The starting design is an 88-residue minibinder that lies across a β-sheet and neighboring loops of its target, a HicB-like antitoxin domain-containing protein from Candidatus Taylorbacteria.

Target: MNDKILKKYRNLLPARVTVVTRKTKMGFIAEVKEFAYCFTQGRSFGELVEMLNDAIFTYLDIPEKYRGRLGIYLPEKAVSEFNRARTQEAFLELVKKPNISKSIFSRVSLVPA

Starting design: MKKLEKTKENQKEFKKLMIEYLKKKLKELGFDLEEFEKFGFKKISLDTPALDFFEIIFDYVVKENGELGYIIISDLQRYVVKRMKKLQ

Predicted complex (target, then binder):
């Protein structure tokens, strides 16, 4: 059953991860500390967040067809502001703040409109 | 076999797999492998911390390949993790 399979994958996903980020000459890189050798990159901090989520789901072998229902990892500070505003504009503003070198990323559910 | 733990042996294997993949990919794209080995390895060794190693590889690959470099790095990470997980 789809709900049984989705619950299986949801149980593999940690509620939070610790992410080290760096601004480099060519963009941004990140490491997920809880997953050995889980690195990712992006042209901007917003893209880094997108690629971080891809890296986590790929590391855990989560099929792409379920990822949209498993939530999204965001910086914990951005999650607090996102929940307060609950708008797309608030999310985009939060991901423009790229000065975090080590931070907690929390997995949040996205509620369809 | 070794799990994906942060051992010295696994860190060295991670870096070796990254270099192996990059050499294959750059050869497919027609790049001069001798020039890559000469330039790309001046600042790193197998003892370089993994994040620093990844940073140097990321910046080099993007500098040399532009937008394609970001795709190469994403594929590199996926390949290396899959290979290391198979060694279990």
């Amino acid at each position: 059953m789809n709900d049984k399979i989705l619950k299986k994958y949801r149980n593999l996903l940690p509620a939070r991860v610790t992410v080290v980020t760096r601004k480099t000459k060519m963009g941004f890189i990140a490491e997920v500390k809880e997953f050995a050798y889980c690195f990712t990159q992006g042209r901007s901090f917003g893209e880094l967040v997108e690629m971080l989520n891809d890296a986590i789901f790929t590391y855990l072998d989560i099929p792409e067809k379920y990822r949209g229902r498993l939530g999204i990892y965001l910086p914990e500070k951005a999650v607090s502001e996102f929940n307060r505003a609950r708008t797309q504009e608030a999310f985009l503003e939060l991901v423009k703040k790229p000065n975090i070198s080590k931070s907690i990323f929390s997995r949040v559910s996205l509620v369809p409109a | 076999m070794k799990k994906l733990e942060k051992t010295k042996e696994n860190q060295k294997e991670f870096k070796k797999l990254m270099i192996e993949y990059l050499k294959k990919k750059l050869k497919e794209l027609g790049f001069d492998l001798e020039e890559f080995e000469k330039f790309g390895f001046k600042k790193i060794s197998l003892d370089t911390p993994a994040l620093d190693f990844f940073e140097i590889i990321f910046d080099y690959v993007v500098k040399e390949n532009g937008e394609l470099g970001y795709i190469i790095i994403s594929d590199l990470q996926r390949y290396v993790v899959k290979r290391m997980k198979k060694l279990q």

Binder helix 3 sets L51, F54 and F58 against a surface around target I29 and F39, while its acidic D52 and E55 pair with target R22. The binder's N-terminal loop and helix 1 gather around target Y37, and helix 4 runs from target R43 to D61. All structures and changes in binding described here are computed, and none was confirmed by measurement.

The first step, Q11V+Y70D, is classified as strongly affinity-reducing in prediction. Binder V11 keeps the contacts with target Y37. In helix 4, D70 loses the tyrosine's hydrogen bonds to target M26 and Q41. It takes over the salt bridge to target R43 from binder E67, but sits near the like-charged target E47. Exchanging a packed ring for a carboxylate beside another acid is a plausible cause.

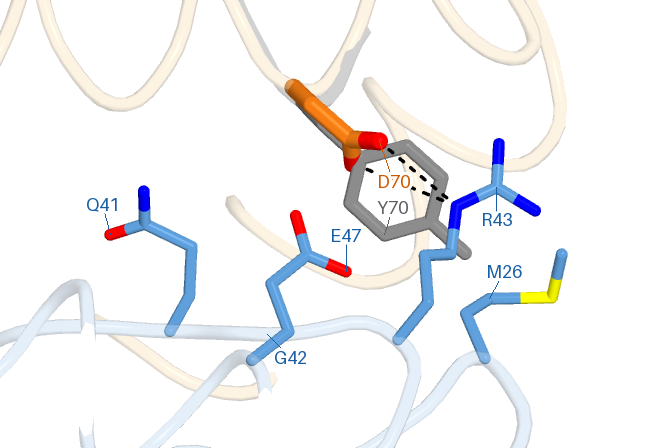
Y70D near target M26, Q41, R43 and E47, with the old side chain gray, the new one orange and target residues blue. Dashes in these pictures mark polar contacts in a single prediction; only those that persist from model to model count as bonds in the text.

The short version for K6A+T7M+F54L: likely no appreciable change in binding. In the binder's loop, A6 gives up the links to target E31, K33 and A36, while M7 gains packing on target F35 and A36. Binder L54 still covers target I29 and F39 but no longer reaches T40. Gains and losses may cancel, and the starting design remains the running best.

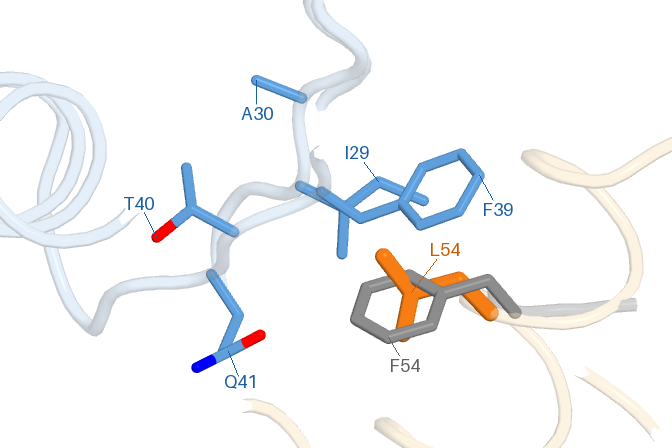
F54L beside target I29, F39 and T40.

The modeled complex suggests that A50L+F58N, versus the running best, greatly loosens binding. Binder L50 shifts from target F39 to Y37. The small, polar N58 loses the ring's contact with target M26 and G27, and neighboring binder D59 loses its hydrogen bonds to that loop. The phenylalanine may both cover this patch and hold its neighbor in place.

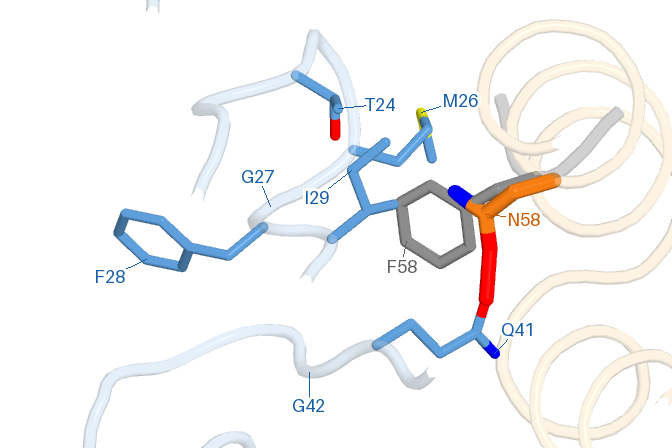
F58N among target M26, G27, I29 and Q41.

E55Y+R78D is classed as affinity-reducing by the prediction. Binder Y55 still rests on target T24 and I29 but cannot form a salt bridge with R22. In helix 4, D78 replaces an attraction to target D54 with a like-charge approach. Both mutations undo a charge pair, so either could be responsible.

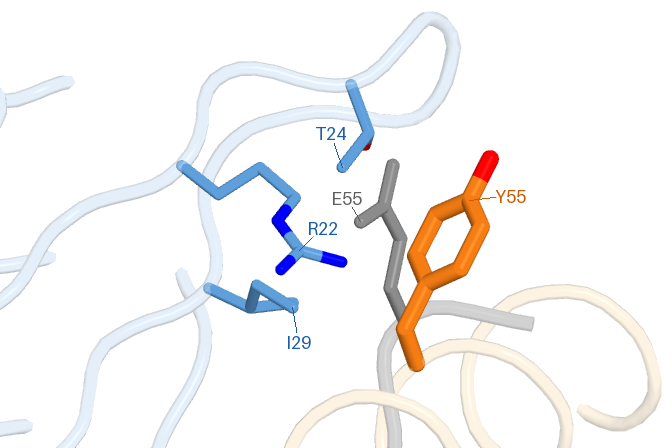
E55Y beside target R22, T24 and I29.

For L51Q+V62I, the short version is likely worse binding. Binder Q51 gains a hydrogen bond to the backbone of target V20 but leaves I29, and the polar bond may not repay the lost hydrophobic contact. Binder I62 touches target M26 as valine did, although binder D59 loses its bond to the backbone there.

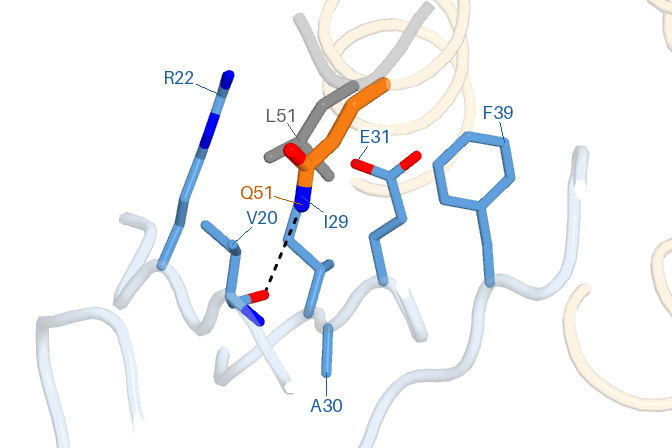
L51Q among target V20, R22, I29, E31 and F39.

Modeling suggests that F14D+F54A loosens binding sharply. The variant cannot be placed on the target with confidence, so its contacts are unknown. In the running best, binder F14 covers target Y37 and F39, and binder F54 covers target I29, F39 and T40. Removing both rings probably strips much of the nonpolar center from the interface.

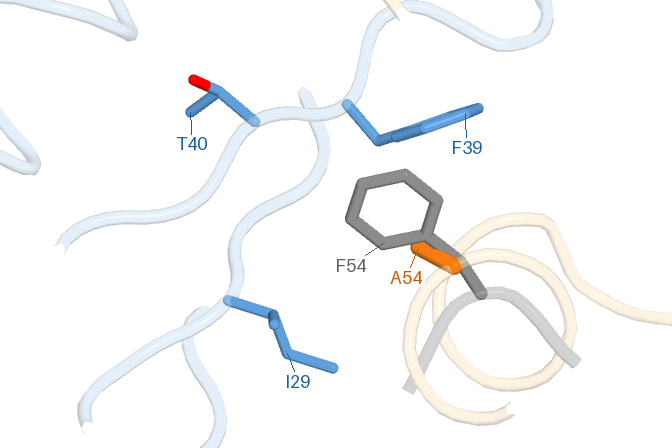
F54A beside target I29, F39 and T40.

The predicted classification of E55Y+E67D is strongly affinity-reducing. Binder Y55 again forfeits the salt bridge to target R22, while the shorter D67 keeps its own with target R43. Binder L51 also slips off target I29. The shared mutation points to a need for an acid at binder position 55, though the contacts do not clearly explain why this pair fares worse than E55Y+R78D.

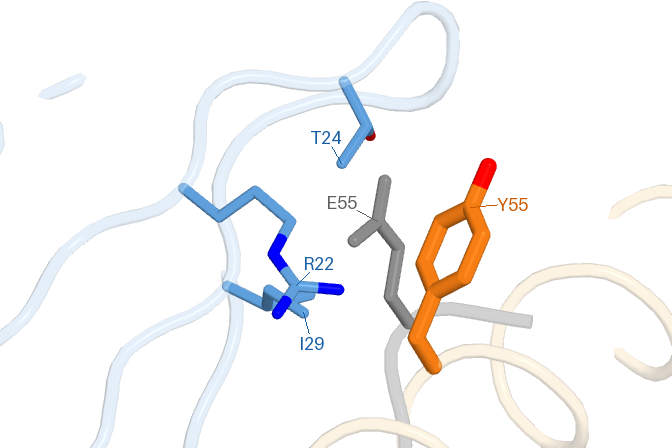
E55Y with target R22, T24 and I29.

In short, D59Y+R78T likely gives much worse binding. No reliable bound arrangement emerges. The mutations remove the binder aspartate that hydrogen-bonds to target T24 and M26 and the arginine that pairs with target D54. Losing polar anchors on two different helices may account for the result.

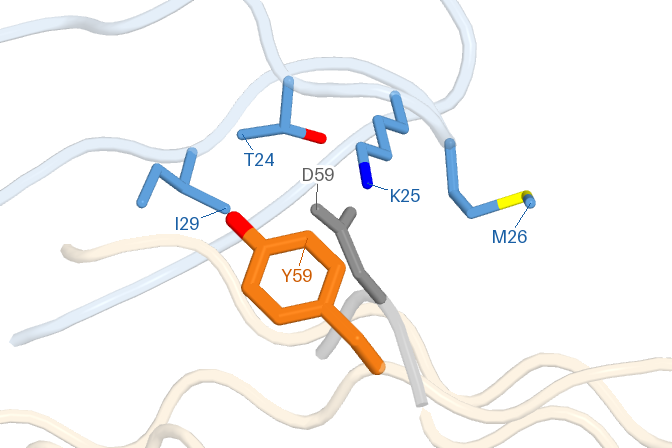
D59Y near target T24, K25, M26 and I29, with the variant laid onto the earlier design's pose.

The modeled complex indicates that L4W+D59H+R78Y binds more loosely than the running best. The larger W4 in the binder's loop extends from target Y37 onto A36 and Y59. Binder H59 keeps the hydrogen bond to target T24 but not to the M26 backbone, and binder Y78 only grazes target T58, leaving D54 without its partner. The added packing apparently fails to offset these polar losses.

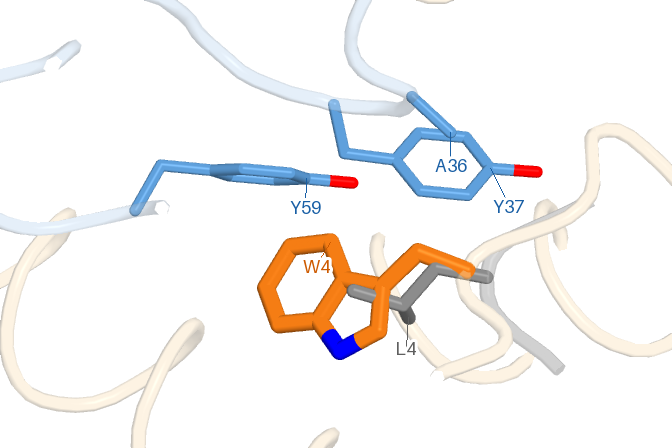
L4W against target A36, Y37 and Y59.

K6R+Y70F is predicted to be affinity-enhancing. Binder R6 keeps the salt bridge to target E31 and the backbone hydrogen bond to K33, and now also lies against K33. Binder F70 loses the tyrosine's hydrogen bonds but packs on target G42 as well as R43. Together with the Y70D result, this suggests that the ring matters more than its hydroxyl, although neither mutation is isolated. Both are carried forward in the new running best.

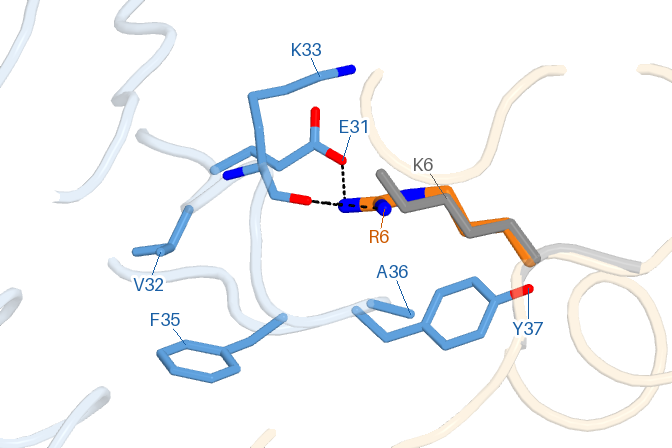
K6R beside target E31, K33 and A36.

The short version for Q11V+F14R: likely far worse binding. In binder helix 1, V11 loses the backbone hydrogen bond to target Y37, and R14 only brushes A36 and Y37, with no hold on F39. Binder L4 and R6 also lose contacts. Since V11 kept its contacts in the first step, the likelier cause is a charged side chain where an aromatic ring had covered the target's rings.

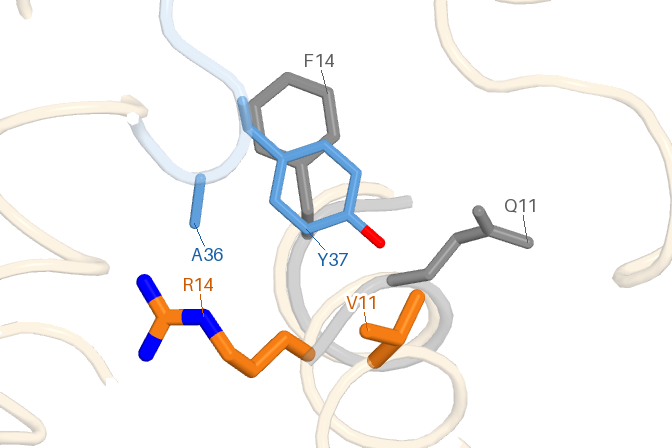
F14R and Q11V near target A36 and Y37, with the old binder laid onto the new pose.

According to the model, F58L+D59Y greatly loosens binding. Binder L58 makes only glancing contact with target T24 and I29, and binder Y59 finds no stable partner. This end of helix 3 thus loses both packing and hydrogen bonds to the target loop around M26. Leucine is hydrophobic, but may be too small to replace the ring here.

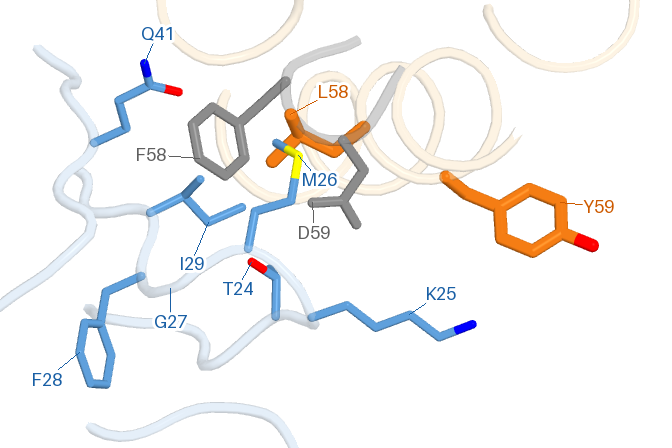
F58L and D59Y near target T24, M26, G27, I29 and Q41.

D52E+F58H is classified as strongly affinity-reducing in the computation. Binder E52 keeps its charge but loses the salt bridge to target R22, and binder L51 loses contact with R22 as well. Binder H58 retains most of the packing and adds hydrogen bonds to target T24 and Q41, so its contacts alone do not explain the drop. The lost charge pair or the cost of burying a polar ring could contribute.

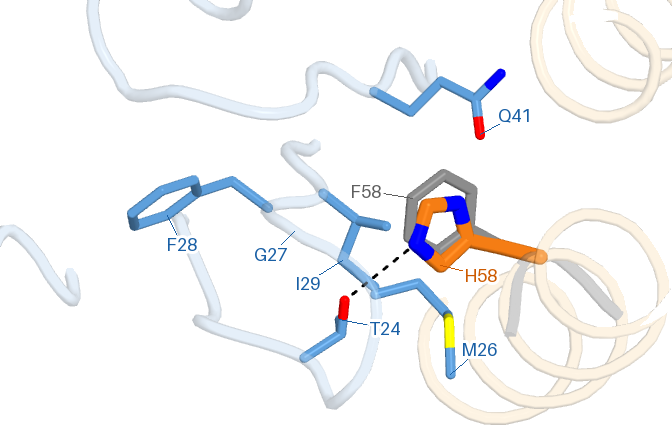
F58H among target T24, M26, I29 and Q41.

For Q11F+L51R+E55V, the brief answer is likely much worse binding. Binder F11 trades a backbone hydrogen bond for packing on target Y37. Binder R51 leaves target I29 and E31 and brings a positive charge close to R22, just as binder V55 removes a salt bridge to it. That arginine's surroundings probably become electrostatically unfavorable.

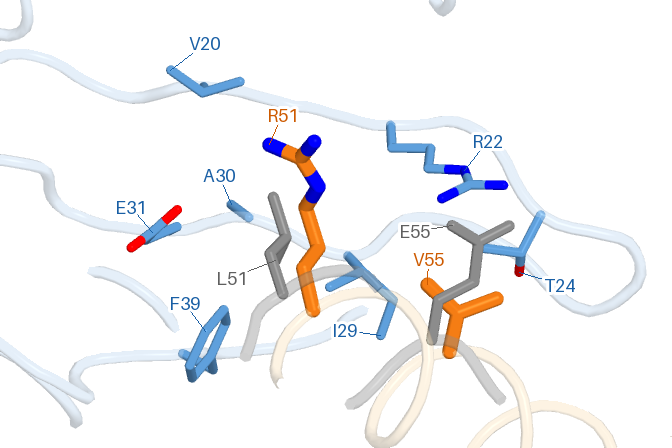
L51R and E55V around target R22, T24, I29 and F39.

The modeled complex suggests that L51F+E67D+I73M tightens binding relative to the running best. Binder F51 keeps the leucine's contacts with target R22, I29, E31 and F39 and extends onto A30. In helix 4, D67 still pairs with target R43 and M73 still rests on target Q41, while binder R6 loses its salt bridge to target E31. Fuller nonpolar coverage of the sheet is a reasonable explanation, though the credit cannot be divided. All three mutations join the running best.

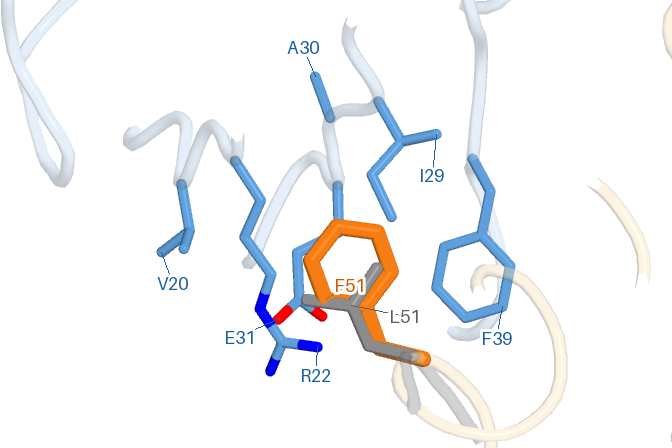
L51F against target R22, I29, A30, E31 and F39.

Q11N+A50P+F54R is computed to be strongly affinity-reducing. Binder N11 adds a hydrogen bond to target Y37. Binder P50 moves from target Y37 and F39 toward V20, T21, R22 and I29, and binder F51 loses target I29 and A30. Binder R54 touches the same residues as the phenylalanine but puts a charge on a largely nonpolar patch. Burying that charge, or a shift of helix 3 caused by proline, may explain the loss.

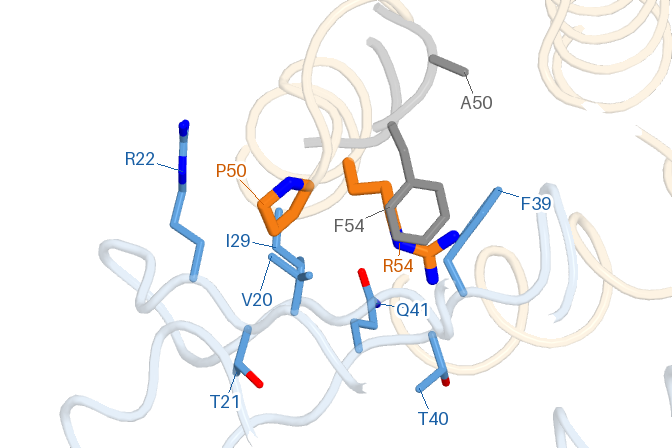
F54R and A50P near target V20, R22, I29, F39 and T40.

The best design overall carries K6R+L51F+E67D+Y70F+I73M. It is predicted to bind better than the start, with a confidently modeled interface.

Final design: MKKLERTKENQKEFKKLMIEYLKKKLKELGFDLEEFEKFGFKKISLDTPAFDFFEIIFDYVVKENGDLGFIIMSDLQRYVVKRMKKLQ

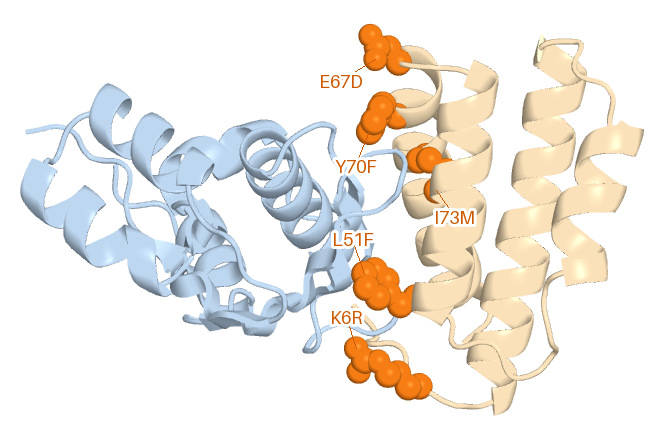
The final complex, with the target pale blue, the binder pale orange and side chains that differ from the start as orange spheres.

The predictions favor a binder with a hydrophobic center over target I29, F39 and Y37, built from phenylalanines at binder positions 14, 51, 54 and 58. Leucine appears tolerable at 54, whereas every variant replacing F58 fares much worse. Binder position 70 suits a ring against target G42 and R43. Around this center, the favored polar partners are binder D52 and E55 for target R22, binder D59 for target T24 and M26, an acid at binder 67 for target R43, and binder R78 for target D54. Because the mutations come in groups, these preferences are inferences. The predictions argue against small, polar or charged replacements in the hydrophobic center, like charges beside target R22, E47 or D54, and trading away an established salt bridge at binder 52, 55 or 78 for extra packing or hydrogen bonds.